Student: The target is 8-oxo-dGTP diphosphatase from Micromonosporaceae, possibly just one domain of it, and the binder is a 76-residue minibinder.

Target sequence: MPISAYITGLRAHVGHDLLLLPGASGVVRDADGRILLLKRSDNGQWSLPAGMIDPGEQPADAALREIFEETGVVAEIERLGGVAMHGAQYPNGDRCEYLAVWFRCRAVGGEARPDGDESLEVGWFAPDELPEVGELTKLRIETTADPDSPPWFAQPGEAPAALGHKHGL

Starting binder: GLSDEEKAEALHYFASFRYFDGTPEEFVKNQKLDPKDKVVKEFLRLAKENEELKAFIASGNKDADALVALFNRVVQ

How does this design sit?

Tutor: Every structure and binding change here is a computational prediction, not an observation. On the binder's first helix, Ala8, Glu9, Leu11 and His12 cover a hydrophobic patch formed by target Leu64, Phe68 and Val74, while Glu5 and Arg18 form salt bridges with target Arg113 and Glu76. On its fifth helix, Ala64 rests against target Glu76, Asp65 pairs with Arg106, and Val68 packs against Val108.

Student: Is valine 68 to glutamine tolerated without loss of affinity?

Tutor: No, predicted affinity drops sharply. Binder Val68 meets target Val108, on a strand, and the mutant has no reliable docked arrangement. A longer, polar side chain probably suits that greasy contact poorly. The starting design remains the parent sequence, the best so far, on which each new mutant is built.

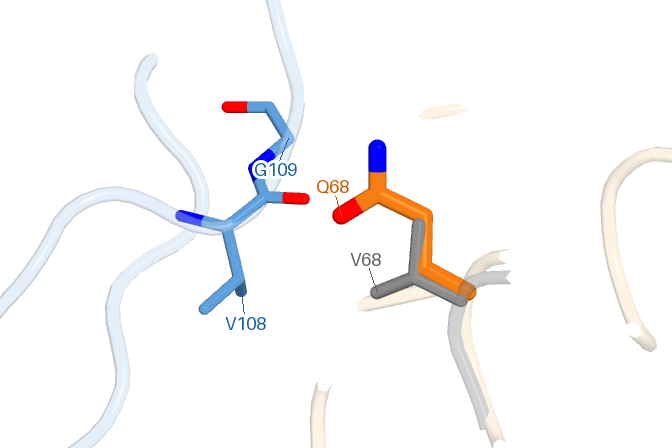
Valine 68 to glutamine, overlaid on the earlier pose near target Val108 and Gly109, with the old side chain gray, the new one orange and target residues blue. In every panel, a dashed line is a polar contact in that particular model; some don't hold up in repeat predictions, and the text doesn't count them.

Student: What happens to affinity when histidine 12 to tyrosine is introduced?

Tutor: Computed affinity rises. Binder His12 touches target Leu64, Phe68 and Val74. Tyrosine keeps Leu64 and Phe68 but reaches Arg65 in place of Val74, so its longer ring may lie well along the target helix in this setting. Tyr12 joins the parent sequence.

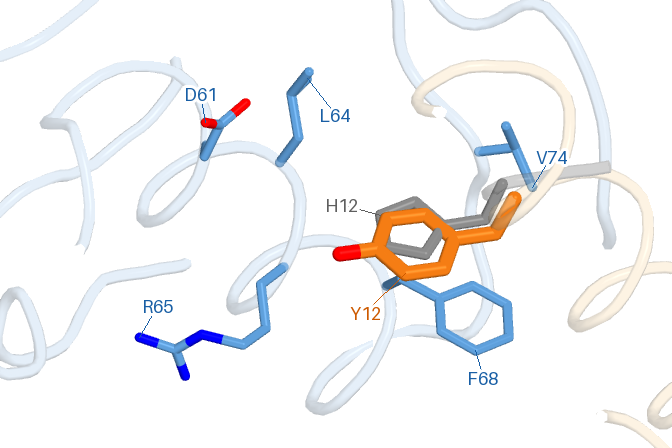
Histidine 12 to tyrosine, with target Leu64, Arg65, Phe68 and Val74.

Student: Is binding worse or better with serine 16 to arginine?

Tutor: Better, by prediction. Ser16, on the binder's first helix, has no lasting contact with the target. Arginine packs against target Asp61 and Leu64 and forms a salt bridge with Asp61. Its length and positive charge plausibly bring an unused acidic site within reach. This swap is kept too.

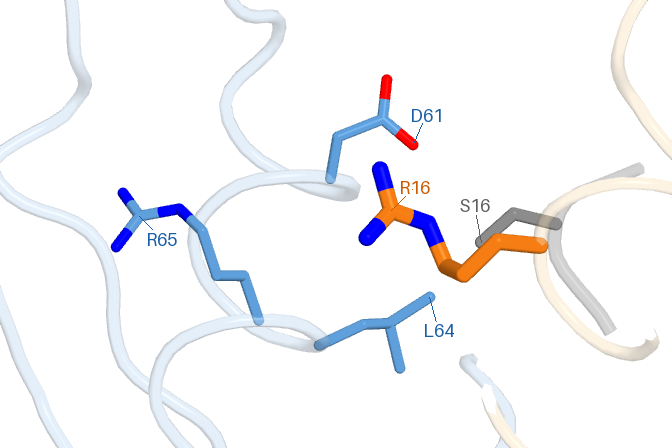
Serine 16 to arginine, with target Asp61, Leu64 and Arg65.

Student: Are alanine 15 to leucine and glutamine 31 to lysine tolerated together?

Tutor: Yes, and modelled affinity even improves. Binder Ala15 only grazes target Val74, and leucine extends that light touch to Glu76 and Val108. On the second helix, Gln31 has no stable contact, whereas lysine pairs with target Asp61. Binder Tyr12 also gains packing with target Leu64, while Arg16 loses its packing against Asp61. The added charge pair may help, but neither swap can be credited alone. Both carry forward.

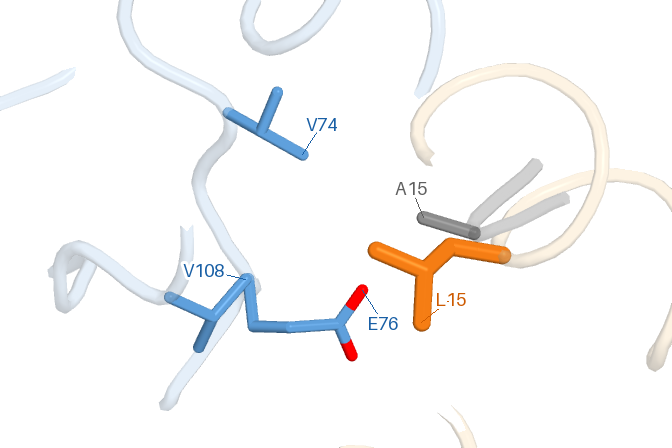
Alanine 15 to leucine, with target Val74, Glu76 and Val108.

Student: What does aspartate 65 to tyrosine do to affinity?

Tutor: Predicted affinity falls steeply. Binder Asp65 forms a salt bridge with target Arg106, while tyrosine lies against Arg106 and Val108 with no charge to offer. The extra packing apparently cannot replace the charge pair, so Asp65 stays.

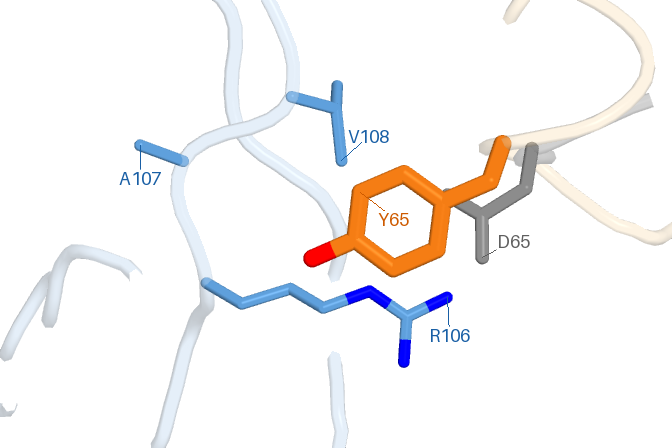
Aspartate 65 to tyrosine, with target Arg106, Ala107 and Val108.

Student: Is binding worse or better with alanine 8 to leucine?

Tutor: Much worse in the model. In the parent sequence, Ala8 just brushes target Phe68, Val74 and Gly110. Leucine presses against those and Gly109 as well. More contact need not mean a better fit: the larger side chain may crowd the target backbone. Alanine is retained.

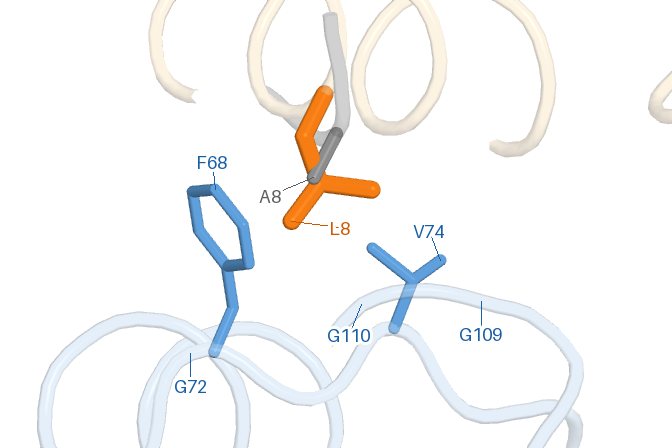
Alanine 8 to leucine, with target Phe68, Val74, Gly109 and Gly110.

Student: Can the binder take leucine 11 to valine without losing affinity?

Tutor: No, a large loss is expected. Binder Leu11 packs against target Val74, which the shorter valine hardly reaches. Both are hydrophobic, so reach is the likely issue, and valine is also less comfortable in a helix. Leu11 stays.

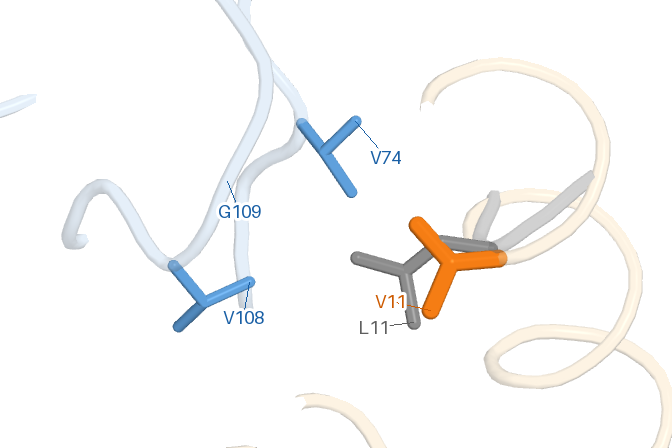
Leucine 11 to valine, with target Val74, Val108 and Gly109.

Student: What happens to affinity with glutamate 5 to phenylalanine plus aspartate 65 to alanine?

Tutor: Computed affinity falls a long way. Binder Glu5 gives up its salt bridge with target Arg113, and phenylalanine packs against Phe68 and Arg113 instead. Ala65 loses the bridge to target Arg106 and makes no dependable contact. Lost charge pairing is a plausible cause, though this mutant cannot divide the blame. Neither swap is kept.

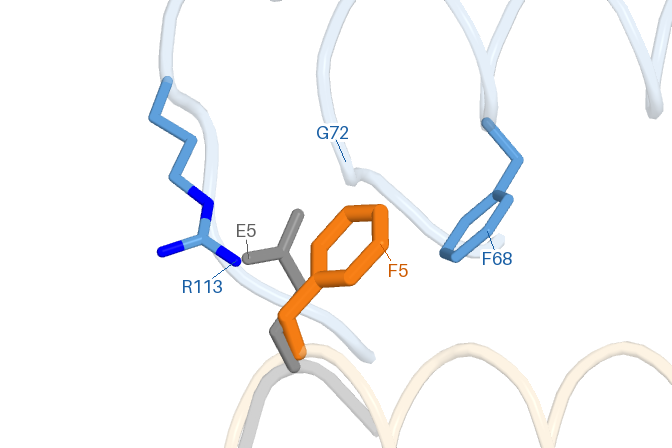
Glutamate 5 to phenylalanine, with target Phe68 and Arg113.

Student: Is binding worse or better with tyrosine 12 to aspartate?

Tutor: Worse, according to the prediction. Binder Tyr12 now spans target Leu64, Arg65, Phe68 and Val74, and aspartate keeps only Val74. Binder Ala8 gains packing against Phe68, and binder Lys32 hydrogen-bonds to the backbone of target Pro55, but these seem not to compensate for a short, charged group on a hydrophobic patch. The parent sequence is unchanged.

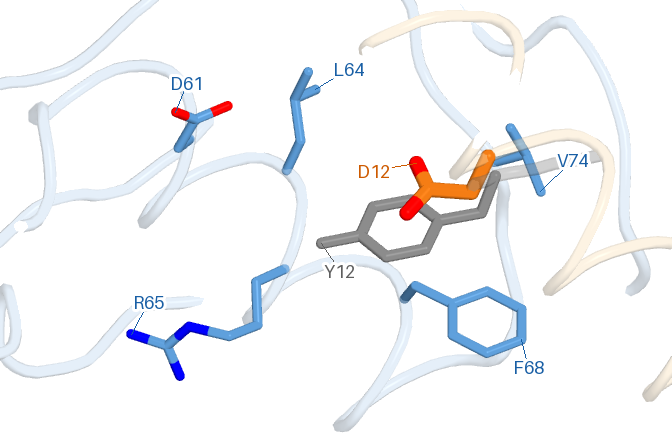
Tyrosine 12 to aspartate, with target Leu64, Arg65, Phe68 and Val74.

Student: Is tyrosine 12 to tryptophan tolerated?

Tutor: No, modelled affinity is far lower. Tryptophan keeps tyrosine's contacts with target Arg65, Phe68 and Val74 but loses Leu64. The double ring may be too bulky to settle into the same place, and the swap is dropped.

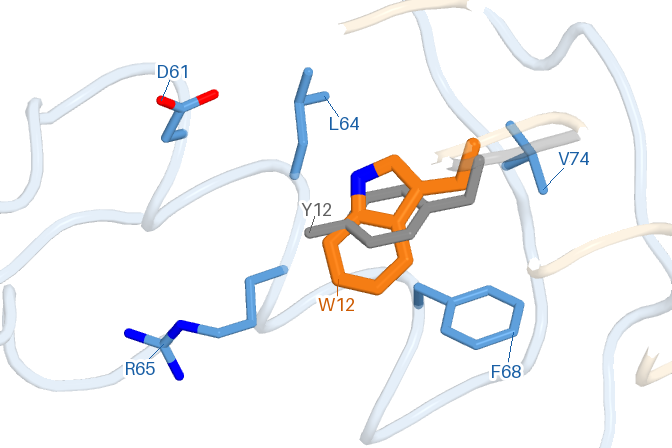
Tyrosine 12 to tryptophan, with target Leu64, Arg65, Phe68 and Val74.

Student: How does affinity respond to alanine 8 to tyrosine with arginine 16 to lysine?

Tutor: It is predicted to fall greatly. Binder Tyr8 lies against target Gly110 and Glu111, giving up alanine's light contact with Phe68 and Val74. Binder Arg16, which in this parent sequence bridges to target Asp61 and Glu76 and packs against Leu64, becomes a lysine that merely rests on Asp61. Bulk at position 8 or the lost bridges could be responsible. Both swaps are left behind.

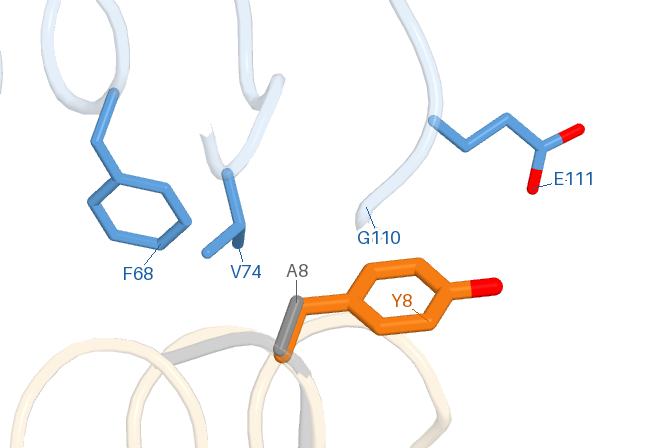
Alanine 8 to tyrosine, with target Phe68, Val74, Gly110 and Glu111.

Student: Is binding worse or better with alanine 64 to methionine and valine 68 to isoleucine?

Tutor: Far worse, as computed. Binder Ala64 and Val68 sit against target Glu76 and Val108, and with both enlarged, the complex cannot be placed with confidence. The fifth helix may have little spare room against those strands, although either swap could be the cause. Neither is adopted.

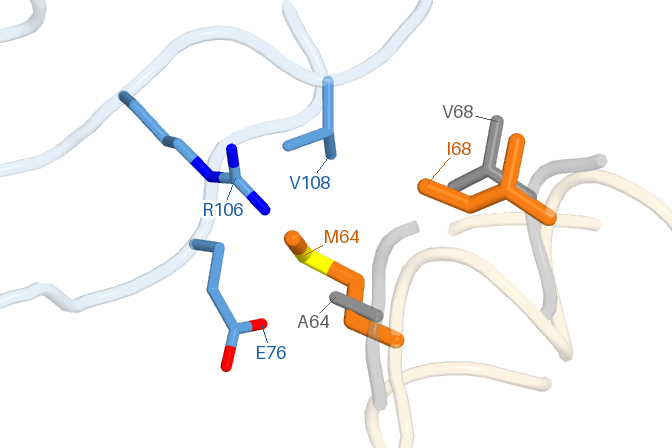
Alanine 64 to methionine and valine 68 to isoleucine, with target Glu76, Arg106 and Val108.

Student: Is tyrosine 12 to histidine tolerated without loss of affinity?

Tutor: Yes, and predicted affinity even improves. Histidine gives up tyrosine's contact with target Arg65 and keeps Leu64, Phe68 and Val74. This reverses an earlier favorable swap, and the contacts do not explain why both directions come out ahead. The binder has since acquired Leu15, Arg16 and Lys31, so the preferred ring may depend on its surroundings. His12 returns to the parent sequence.

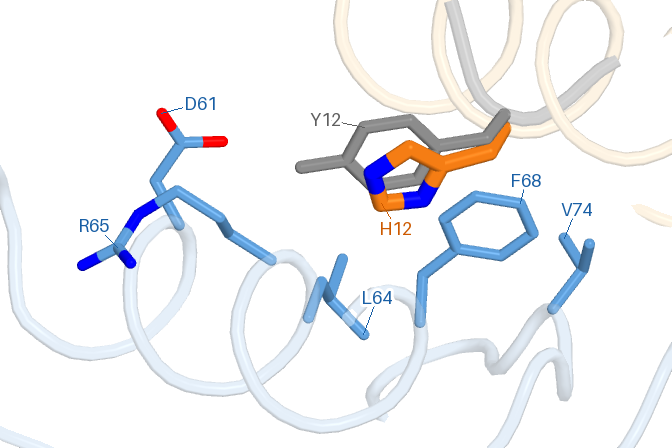
Tyrosine 12 to histidine, with target Leu64, Arg65, Phe68 and Val74.

Student: What happens to affinity when leucine 11 to arginine is introduced?

Tutor: Expected affinity falls sharply. Arginine leaves target Val74 and only skims Gly109 and Gly110. As with valine here, the packing against Val74 is lost, which suggests that this position needs both reach and hydrophobic character. Leucine remains.

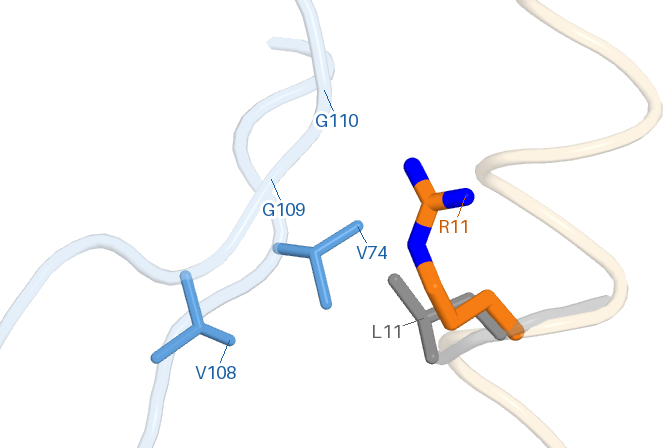
Leucine 11 to arginine, with target Val74, Val108, Gly109 and Gly110.

Student: Is binding worse or better with alanine 64 to arginine?

Tutor: Much worse, by prediction. Binder Ala64 lies against target Glu76, but the arginine mutant yields no trustworthy pose. Although the opposite charges could attract, the space probably suits only a small side chain, which would also fit the mutant containing methionine here. Ala64 stays.

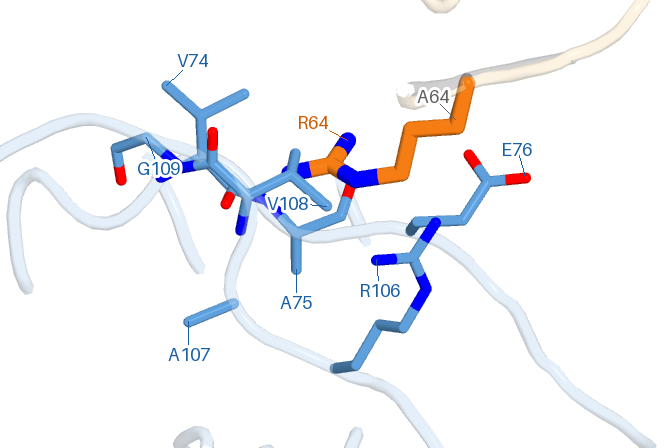
Alanine 64 to arginine, overlaid on the earlier pose near target Val74, Glu76, Arg106 and Val108.

Student: Does affinity survive arginine 16 to asparagine?

Tutor: Not fully; computed affinity is lower. Binder Arg16 forms a salt bridge with target Asp61, while the shorter, neutral asparagine makes only glancing contact with Asp61 and Leu64. Like the original serine, it seems to lack the reach and charge for this site. Arginine is kept.

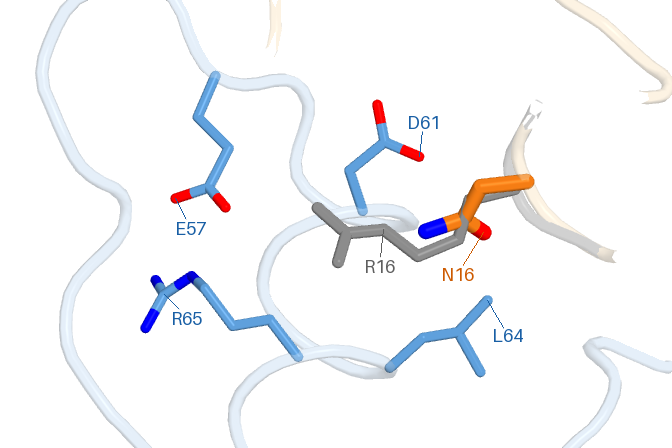
Arginine 16 to asparagine, with target Glu57, Asp61, Leu64 and Arg65.

Student: What happens to affinity with aspartate 65 to alanine on its own?

Tutor: Modelled affinity falls. The bridge to target Arg106 disappears, and alanine makes no lasting contact in its place. Together with the tyrosine mutant, this points to the value of a negative charge here, so Asp65 stays. The larger drop when this swap accompanies glutamate 5 to phenylalanine hints that binder Glu5 matters too, though the parent sequences differ at position 12.

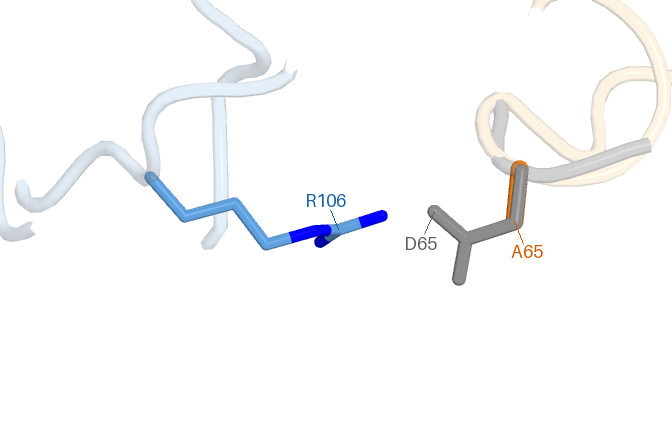
Aspartate 65 to alanine, with target Arg106.

Student: Which design comes out best overall?

Tutor: The one carrying alanine 15 to leucine, serine 16 to arginine and glutamine 31 to lysine, with histidine back at position 12. It is predicted to bind far better than the start, and its interface is modelled with confidence.

Final binder: GLSDEEKAEALHYFLRFRYFDGTPEEFVKNKKLDPKDKVVKEFLRLAKENEELKAFIASGNKDADALVALFNRVVQ

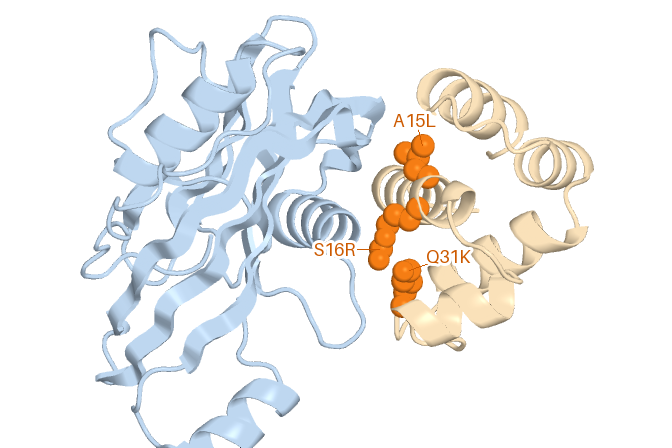
The whole final complex, with the target pale blue, the binder pale orange and the side chains that differ from the start as orange spheres.

Student: So what does this target want from a binder?

Tutor: The predictions favor a closely fitted hydrophobic center with complementary charges around it. On the binder's first helix, that means leucine at 11 against target Val74, a small residue at 8, and a modest ring at 12 over target Leu64, Phe68 and Val74, with histidine preferred in the final setting. On the fifth helix, they favor small Ala64 against target Glu76 and compact, nonpolar Val68 against Val108.

Among the charges, the best supported are binder Arg16 facing target Asp61 and binder Asp65 facing Arg106. The final model also pairs binder Glu5 with Arg113, Arg18 with Glu76 and Lys31 with Asp61, and rests Glu9 against Phe68, but none of these is tested alone, and neither is Leu15.

The predictions disfavor bulk at binder positions 8 and 64, a shorter or charged residue at 11, aspartate or tryptophan at 12, glutamine at 68, and giving up a salt bridge for extra packing.